Engineer: The target is a DUF503 domain-containing protein from Anaerolineae: MICVLECRFILPGCSSLKEKRSQVKPLINRLQREFNLSASEIDLQDIHDQAVIGCALISPDRVFMEKVMQRVVIFIEAYWKNMQLVDYKIEFY

The starting design is a nanobody: QVQLQESGGGLVQPGGSLRLSCTASESNVRIFSMGWYRQISGKERELVARIFYLIDYTDYSDSVKGRFTITRDNTKNTVYLQMNSLKRGDTAVYYCNAFISYRGRYSRIWGQGTQVTVSS

Backbone model:
């Protein structure tokens, strides 16, 4: 099974795509290393003050993947305060 | 569809207490997290307190630690927020929020909000 966490953000005070990428890229890199998952910006790439980041895991264990994605949400809200997490959802494939 | 029903808001003096409750409407819903956010006038909505069911973790904002307590009733799909030692700065609309799975869909759902006003 593949589990995808989709996270929607606003970036208060961000006024350019260059500035947005400099804020988003460190978060993506940290999620990949901290949780050993795939992560990328998957929507709103042309909007300077919003982002959609997807995180993906592959495993036969649905509950394990659910737990990891909950820890991702906790981590983002505790340690990444320059980006506001406004919504998230999980999909399984 | 799953709905969140909130109650317990109102007007209270500084130093007073209120208890909020929030119940998810469907008995066959699977809850991953449930809790409270608030919106202080002129500010972004912020976390107050939240329980993560699957990993047994409780999260509080720094501004409410030691004054607010979130608890759950597993038999009723309900969370309670006990708010003690209320300050004028706690005046806000309080929104129940849950992350749930229902009929194979995972989603974040919101209550309608309840006003808490701390004033003398």

How does it sit?

Analyst: All structures and binding effects here are predictions from modeling, not measurements. Numbering runs sequentially along each chain, not by an antibody scheme. The binder's CDR1 and CDR2 lie along a target helix, with salt bridges from Arg30 to target Glu66 and from Arg50 to target Glu77. CDR3 covers the target strand carrying Tyr88 and Ile90.

Engineer: Each trial alters the parent, the best design so far. Binder Arg30 pairs with target Glu66. Is binding preserved with p.Arg30Tyr?

Analyst: No, predicted binding falls sharply, with no reliable pose. Tyrosine lacks the positive charge, so the lost salt bridge is a likely cause.

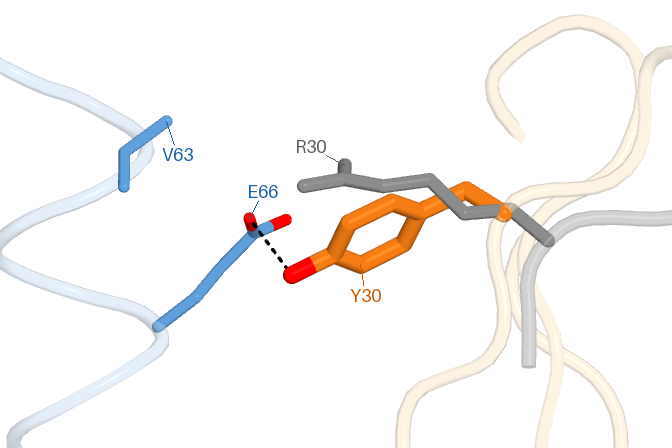
p.Arg30Tyr near target Val63 and Glu66, with the old side chain gray, the new one orange and target residues blue. Only one of the repeated predictions is pictured each time, with dashes for its possible hydrogen bonds; the description keeps to bonds found in a majority of the models.

Engineer: Binder Ser33 only grazes target Tyr88. Is p.Ser33Tyr bad news?

Analyst: No, predicted binding rises, and this becomes the parent. The new tyrosine packs against Tyr88 and hydrogen-bonds to it, so its longer reach probably helps.

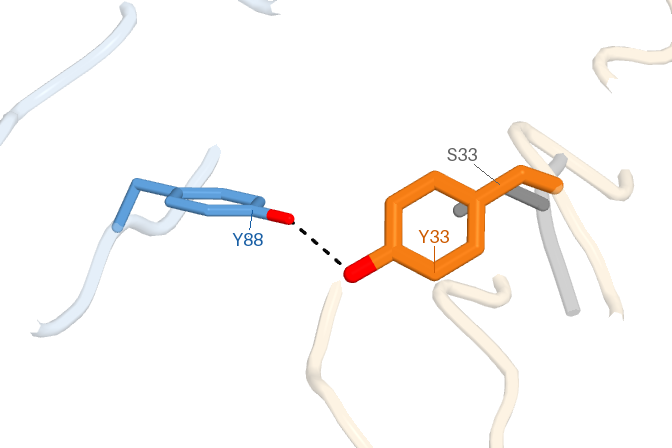
p.Ser33Tyr beside target Tyr88.

Engineer: Binder Phe32 contacts target Met69, Gln70, Val73 and Ile90, with a backbone hydrogen bond to Gln70. Does p.Phe32Leu outperform the parent?

Analyst: No, it is predicted to be on par, so the parent stays. Leucine keeps only the Gln70 packing, while binder Tyr106 regains a hydrogen bond to target Arg62. The ring seems dispensable here.

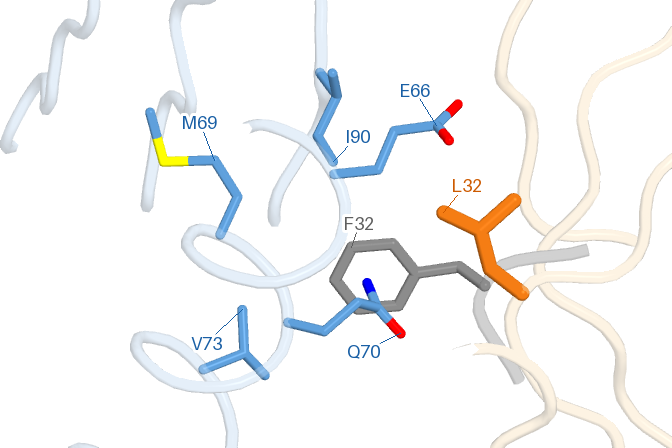
p.Phe32Leu among target Glu66, Met69, Gln70, Val73 and Ile90.

Engineer: What's the likely effect of p.Phe32Leu with p.Tyr33Asn, p.Phe52Trp and p.Ile55Val? Binder Tyr33 holds target Tyr88, Phe52 covers target Gln70 and Ile74, and Ile55 touches those two plus Lys67 and Arg71.

Analyst: A predicted gain, and all four carry forward. Asn33 keeps a hydrogen bond to Tyr88, while Leu32 and Val55 touch less than their predecessors. Trp52 additionally reaches target Val73. Its larger ring may suit that hydrophobic patch, but its contribution isn't isolated.

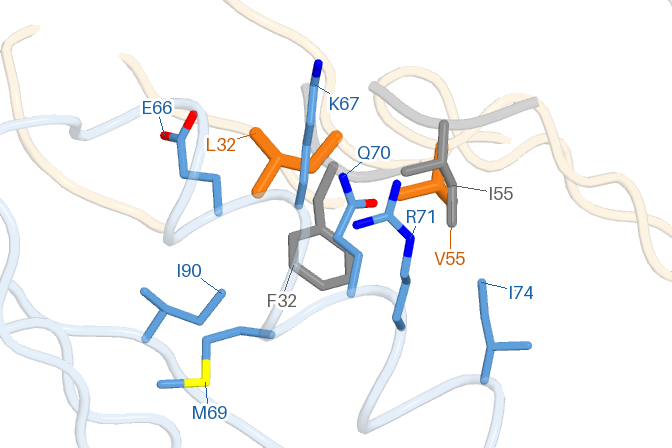
p.Ile55Val and p.Phe32Leu near target Lys67, Met69, Gln70, Arg71 and Ile74.

Engineer: Binder Arg108 now packs against and hydrogen-bonds to target Tyr88. Would p.Arg108Gly bind weaker or stronger?

Analyst: Roughly equally, by prediction, so the parent stays. Glycine makes no lasting contact, suggesting that the arginine adds little in this design.

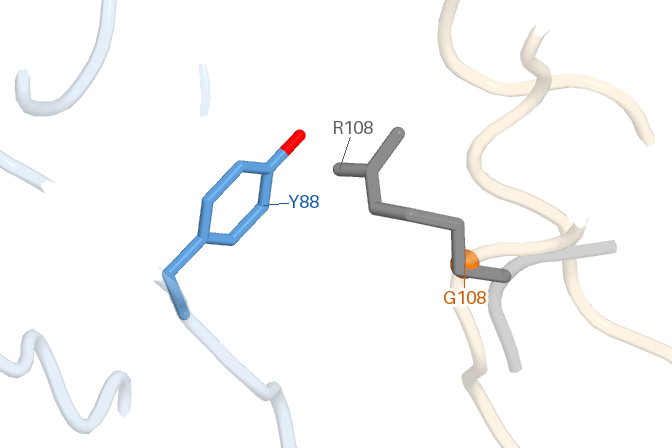
p.Arg108Gly beside target Tyr88.

Engineer: Binder Asn33 hydrogen-bonds to target Tyr88, while Tyr53 and Arg105 have no stable contacts. With p.Asn33Ser, p.Tyr53Pro and p.Arg105Val, would the binder hold more firmly?

Analyst: Yes, more firmly in the model, making this the parent. None of the new residues steadily touches the target, though binder Leu32 gains target Glu66 and Val55 gains target Gln70. Two like-charge encounters also disappear. Proline might stiffen CDR2, but the contacts don't identify a cause.

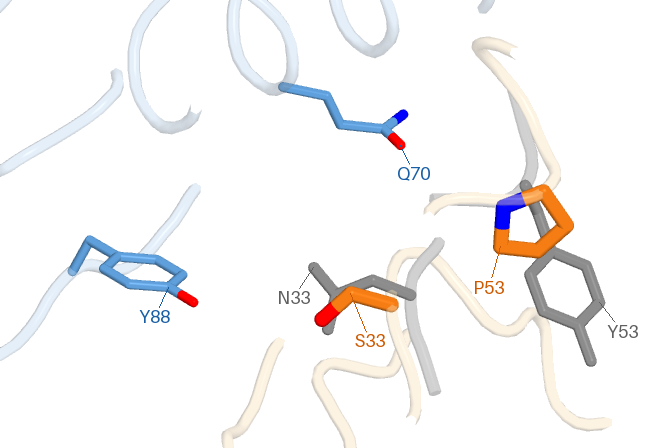
p.Asn33Ser and p.Tyr53Pro near target Gln70 and Tyr88.

Engineer: Binder Arg108 now salt-bridges target Asp87, hydrogen-bonds to the Val86 backbone and rests on Tyr88. Binder Tyr106 hydrogen-bonds to target Glu66 and covers Ile90 and Phe92, while Leu32 and Trp52 lie on the helix. Does binding survive p.Leu32Thr, p.Trp52Met, p.Tyr106Trp and p.Arg108Val?

Analyst: No, it is predicted to drop steeply, without a dependable pose. Losing the arginine's charge, the tyrosine's hydroxyl or the ring at 52 could each contribute.

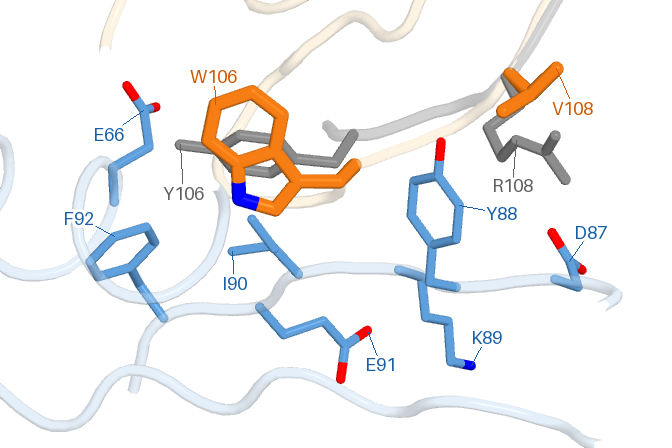
p.Tyr106Trp and p.Arg108Val overlaid on the parent's pose, near target Glu66, Asp87, Tyr88, Ile90 and Phe92.

Engineer: Binder Arg30 and Tyr106 hold target Glu66, Val55 touches the helix, and Arg108 holds target Asp87. Are p.Arg30Asn, p.Val55Ala, p.Tyr106Glu and p.Arg108Gly bad news?

Analyst: Yes, predicted binding suffers badly, and no pose is trustworthy. Two salt-bridging arginines go, and the new glutamate could repel Glu66.

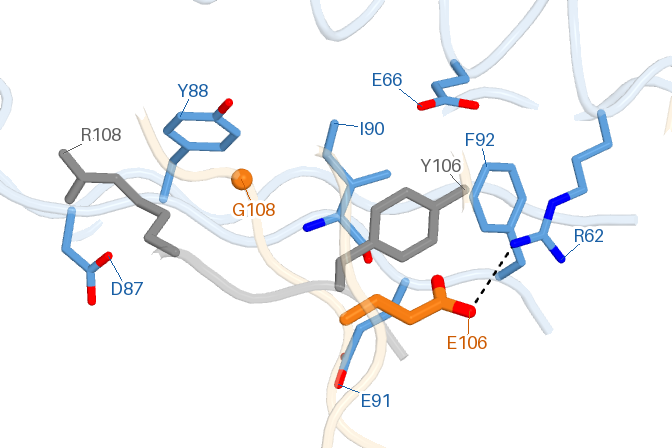
p.Tyr106Glu and p.Arg108Gly near target Arg62, Glu66, Asp87, Tyr88 and Ile90.

Engineer: Binder Trp52 covers target Gln70, Val73 and Ile74, Ser107 has no stable partner, and Arg108 grips the strand. Does combining p.Trp52Phe, p.Ser107Thr and p.Arg108Gly outperform the parent?

Analyst: No, it underperforms in the prediction. Phe52 misses Val73, and neither Thr107 nor Gly108 engages the target. Either the smaller ring or the missing arginine could be responsible.

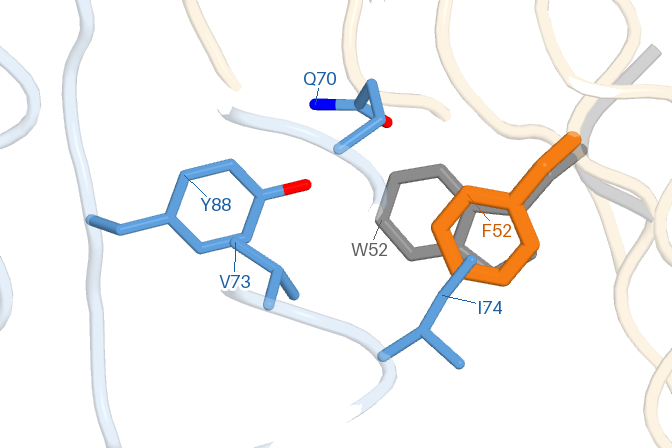
p.Trp52Phe near target Gln70, Val73, Ile74 and Tyr88.

Engineer: What's the likely effect of p.Arg108Gly alone, given this parent's contacts from Arg108 to target Val86, Asp87 and Tyr88?

Analyst: A large predicted loss. Glycine keeps none of them. The same replacement is neutral in the earlier parent, which lacks the Asp87 and Val86 bonds, so the arginine's value probably depends on reaching them. The contacts don't explain why the previous trial, which also includes it, loses less.

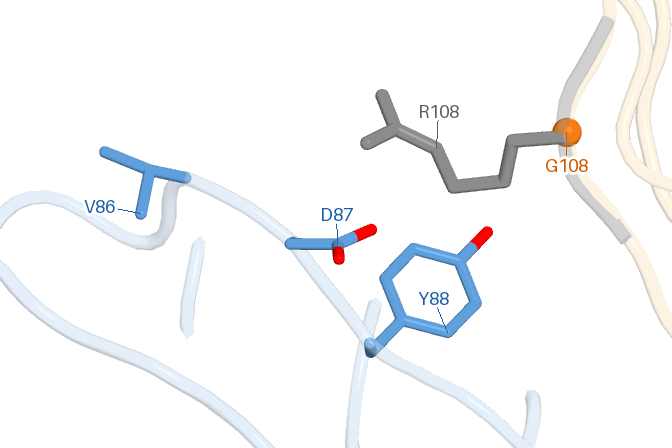
p.Arg108Gly beside target Val86, Asp87 and Tyr88.

Engineer: Binder Leu32 touches target Glu66 and Gln70, Leu54 skims the helix, and Phe99 and Tyr106 share target Ile90. Weaker or stronger with p.Leu32Asn, p.Leu54Met, p.Phe99Glu and p.Tyr106Phe?

Analyst: Much weaker, by prediction, and the pose shifts. Asn32 hydrogen-bonds to Gln70, Met54 meets the helix, and Glu99 and Phe106 bond to target Tyr88. However, binder Arg50 loses target Glu77 to Arg108, and Trp52 loses target Gln70 and Val73. The new bonds apparently don't compensate.

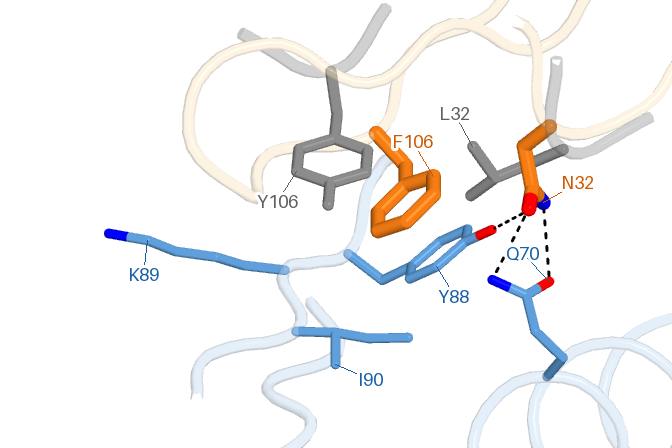
p.Tyr106Phe and p.Leu32Asn near target Gln70, Tyr88 and Ile90, with the parent overlaid on the variant's pose.

Engineer: Binder Arg30 and Arg108 form salt bridges, Leu32 packs on the helix, and Leu54 brushes it. Would p.Arg30Gln, p.Leu32Tyr, p.Leu54Met and p.Arg108Asn give a firmer hold?

Analyst: No, a far looser one in the model. Tyr32 hydrogen-bonds to target Glu66 and Met54 meets target Gln70, but Gln30 disengages and Asn108 only grazes the strand. Neutral amides seem poor substitutes for these charges.

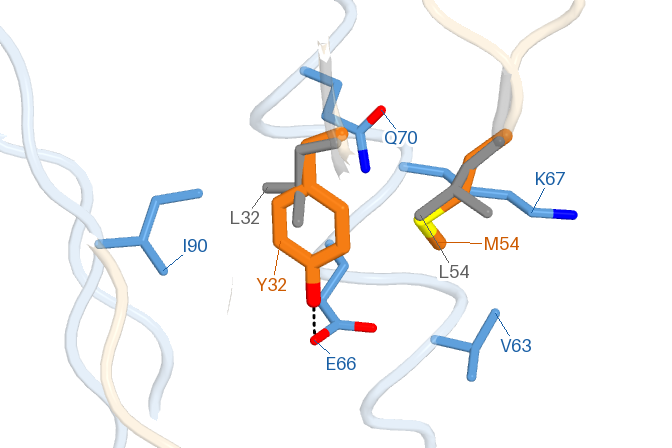
p.Leu32Tyr and p.Leu54Met near target Glu66, Lys67 and Gln70.

Engineer: Binder Arg30, Leu32 and, faintly, Leu54 all meet target Glu66. Is binding preserved with p.Arg30Lys, p.Leu32Tyr and p.Leu54Lys?

Analyst: No, predicted binding is greatly reduced, with no credible pose. Keeping a positive charge at 30 isn't sufficient in this combination. Lys54 might also repel target Lys67.

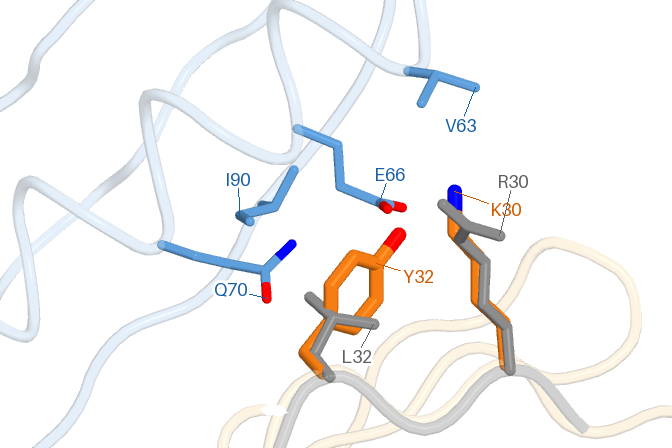
p.Leu32Tyr and p.Arg30Lys overlaid on the parent's pose, near target Val63, Glu66 and Gln70.

Engineer: Binder Trp52 covers the helix, Leu54 skims it, Ser107 is free, and Arg108 holds the strand. Are p.Trp52Phe, p.Leu54Ile, p.Ser107Thr and p.Arg108Gly bad news?

Analyst: Yes, predicted binding suffers heavily. Ile54 packs against target Glu66, Lys67 and Gln70, but Phe52 keeps only target Ile74, and Gly108 holds nothing. This loss exceeds the one without Ile54, perhaps because its branched side chain unsettles the ring at 52.

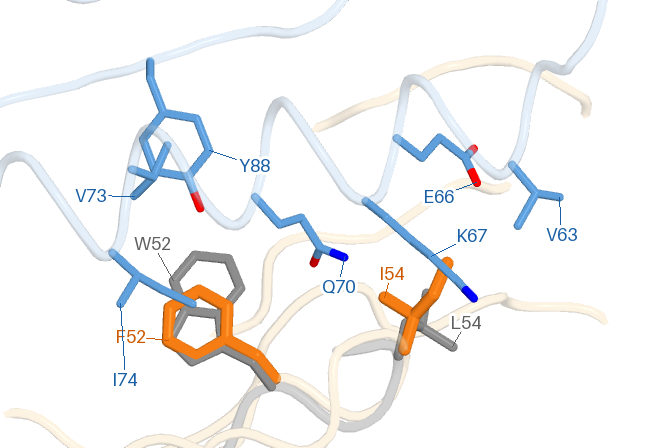
p.Trp52Phe and p.Leu54Ile near target Glu66, Lys67, Gln70, Val73 and Ile74.

Engineer: Binder Arg50 pairs with target Glu77, Leu54 skims the helix, Tyr57 covers target Ile74, and Phe99 covers target Tyr88 and Ile90. Do p.Arg50Lys, p.Leu54Met, p.Tyr57Arg and p.Phe99Leu together beat the parent?

Analyst: No, they fall far short in the prediction, leaving the pose uncertain. Removing two rings from hydrophobic contacts may contribute, as may lysine's shorter reach.

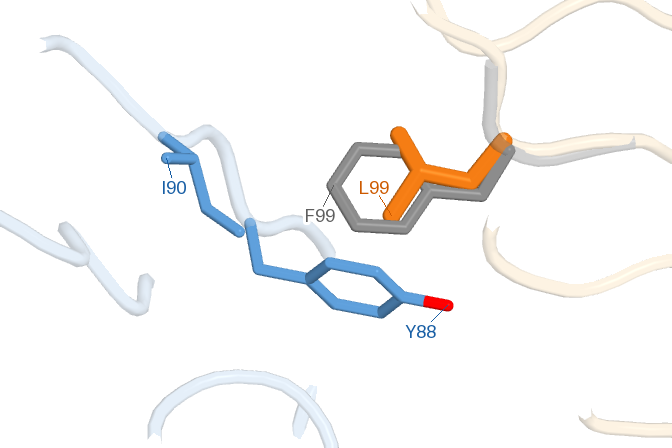
p.Phe99Leu overlaid on the parent's pose, beside target Tyr88 and Ile90.

Engineer: Binder Arg30 and Tyr106 both bond to target Glu66, while Gly104 has no stable contact. What's the likely effect of p.Arg30Tyr, p.Gly104Ser and p.Tyr106Trp?

Analyst: A large predicted loss, with no convincing pose. Both of those Glu66 partners change, and the Arg30 replacement is already damaging alone in the starting design.

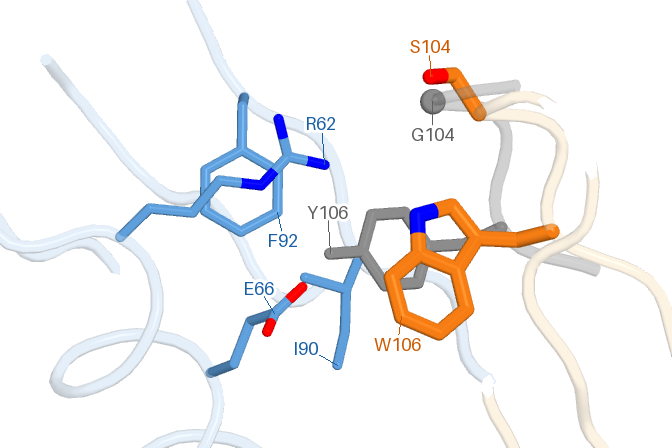
p.Tyr106Trp and p.Gly104Ser near target Arg62, Glu66, Ile90 and Phe92.

Engineer: Binder Arg50 and Arg108 pair with target Glu77 and Asp87, and Leu54 brushes the helix. Weaker or stronger with p.Arg50Lys, p.Leu54Tyr and p.Arg108Lys?

Analyst: Much weaker, by prediction, with no settled pose. Lysine keeps the charge but lacks arginine's broad hydrogen-bonding group. The bulky Tyr54 could also be responsible.

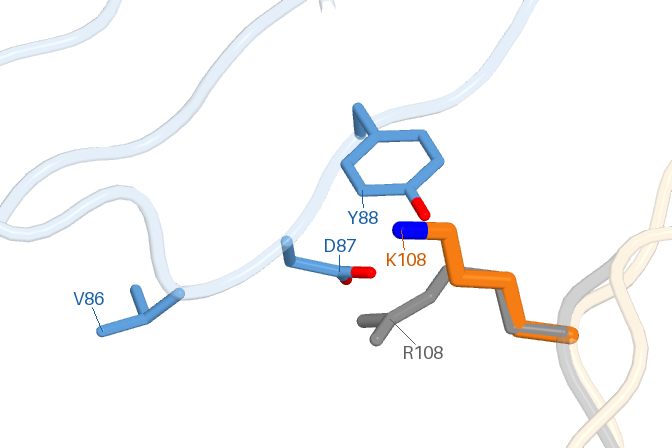
p.Arg108Lys overlaid on the parent's pose, beside target Val86, Asp87 and Tyr88.

Engineer: Binder Asn28 and Ser101 have no stable partners, Leu32 touches the helix, and Arg108 the strand. Would p.Asn28Asp, p.Leu32Phe, p.Ser101Asp and p.Arg108Gly hold more firmly?

Analyst: No, far less firmly in the model. Phe32 adds target Ile90, but Asp101 sits near the like-charged target Glu66, Gly108 disengages, and binder Arg50 loses its salt bridge. Repulsion may compound the arginine's removal.

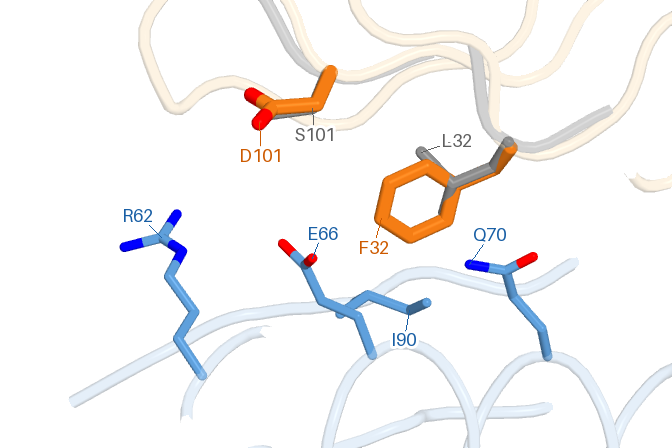
p.Leu32Phe and p.Ser101Asp near target Arg62, Glu66, Gln70 and Ile90.

Engineer: Binder Leu32 touches target Glu66 and Gln70, Tyr57 covers target Ile74, and Arg108 binds target Asp87. Is binding preserved with p.Leu32Phe, p.Tyr57Ser and p.Arg108Phe?

Analyst: No, predicted binding plunges, and no pose is reliable. Phenylalanine cannot form the salt bridge, and serine probably leaves Ile74 less covered.

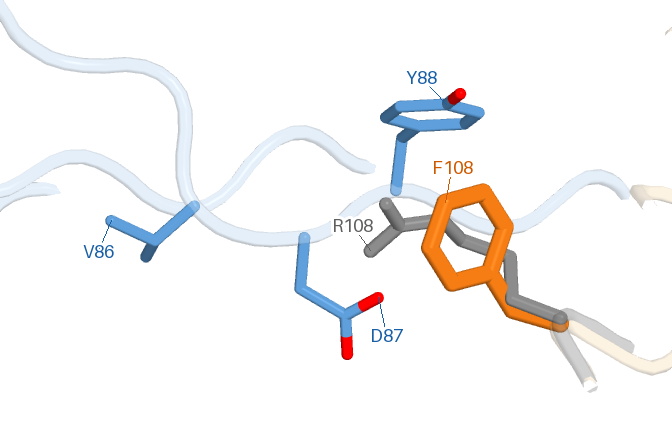
p.Arg108Phe overlaid on the parent's pose, beside target Val86, Asp87 and Tyr88.

Engineer: Which design is best overall?

Analyst: The parent from the sixth trial, predicted to bind far better than the start, with a confidently modeled interface. It carries p.Phe32Leu, p.Phe52Trp, p.Tyr53Pro, p.Ile55Val and p.Arg105Val, with position 33 back to serine.

Its sequence is: QVQLQESGGGLVQPGGSLRLSCTASESNVRILSMGWYRQISGKERELVARIWPLVDYTDYSDSVKGRFTITRDNTKNTVYLQMNSLKRGDTAVYYCNAFISYRGVYSRIWGQGTQVTVSS

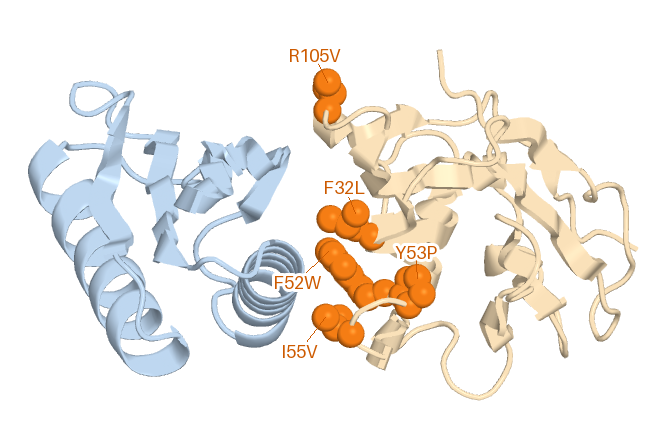
The final complex, with the target pale blue, the binder pale orange and side chains that differ from the start as orange spheres.

Engineer: What does this target want from a binder?

Analyst: The predictions favor arginines at binder positions 30, 50 and 108, facing target Glu66, Glu77 and Asp87. Single replacements support 30 and, once it reaches Asp87, 108.

They also favor aromatic cover: Trp52 and Tyr57 over the helix around target Val73 and Ile74, and Phe99 and Tyr106 over the strand around target Tyr88, Ile90 and Phe92, with Tyr106 also hydrogen-bonding to Glu66. Smaller aliphatic residues suffice at 32 and 55. The evidence for Arg50 and these rings comes from combined replacements, so it is less certain.

The models argue against neutralizing those arginines, placing acids near target Glu66, or giving up the established salt bridges for extra contacts elsewhere.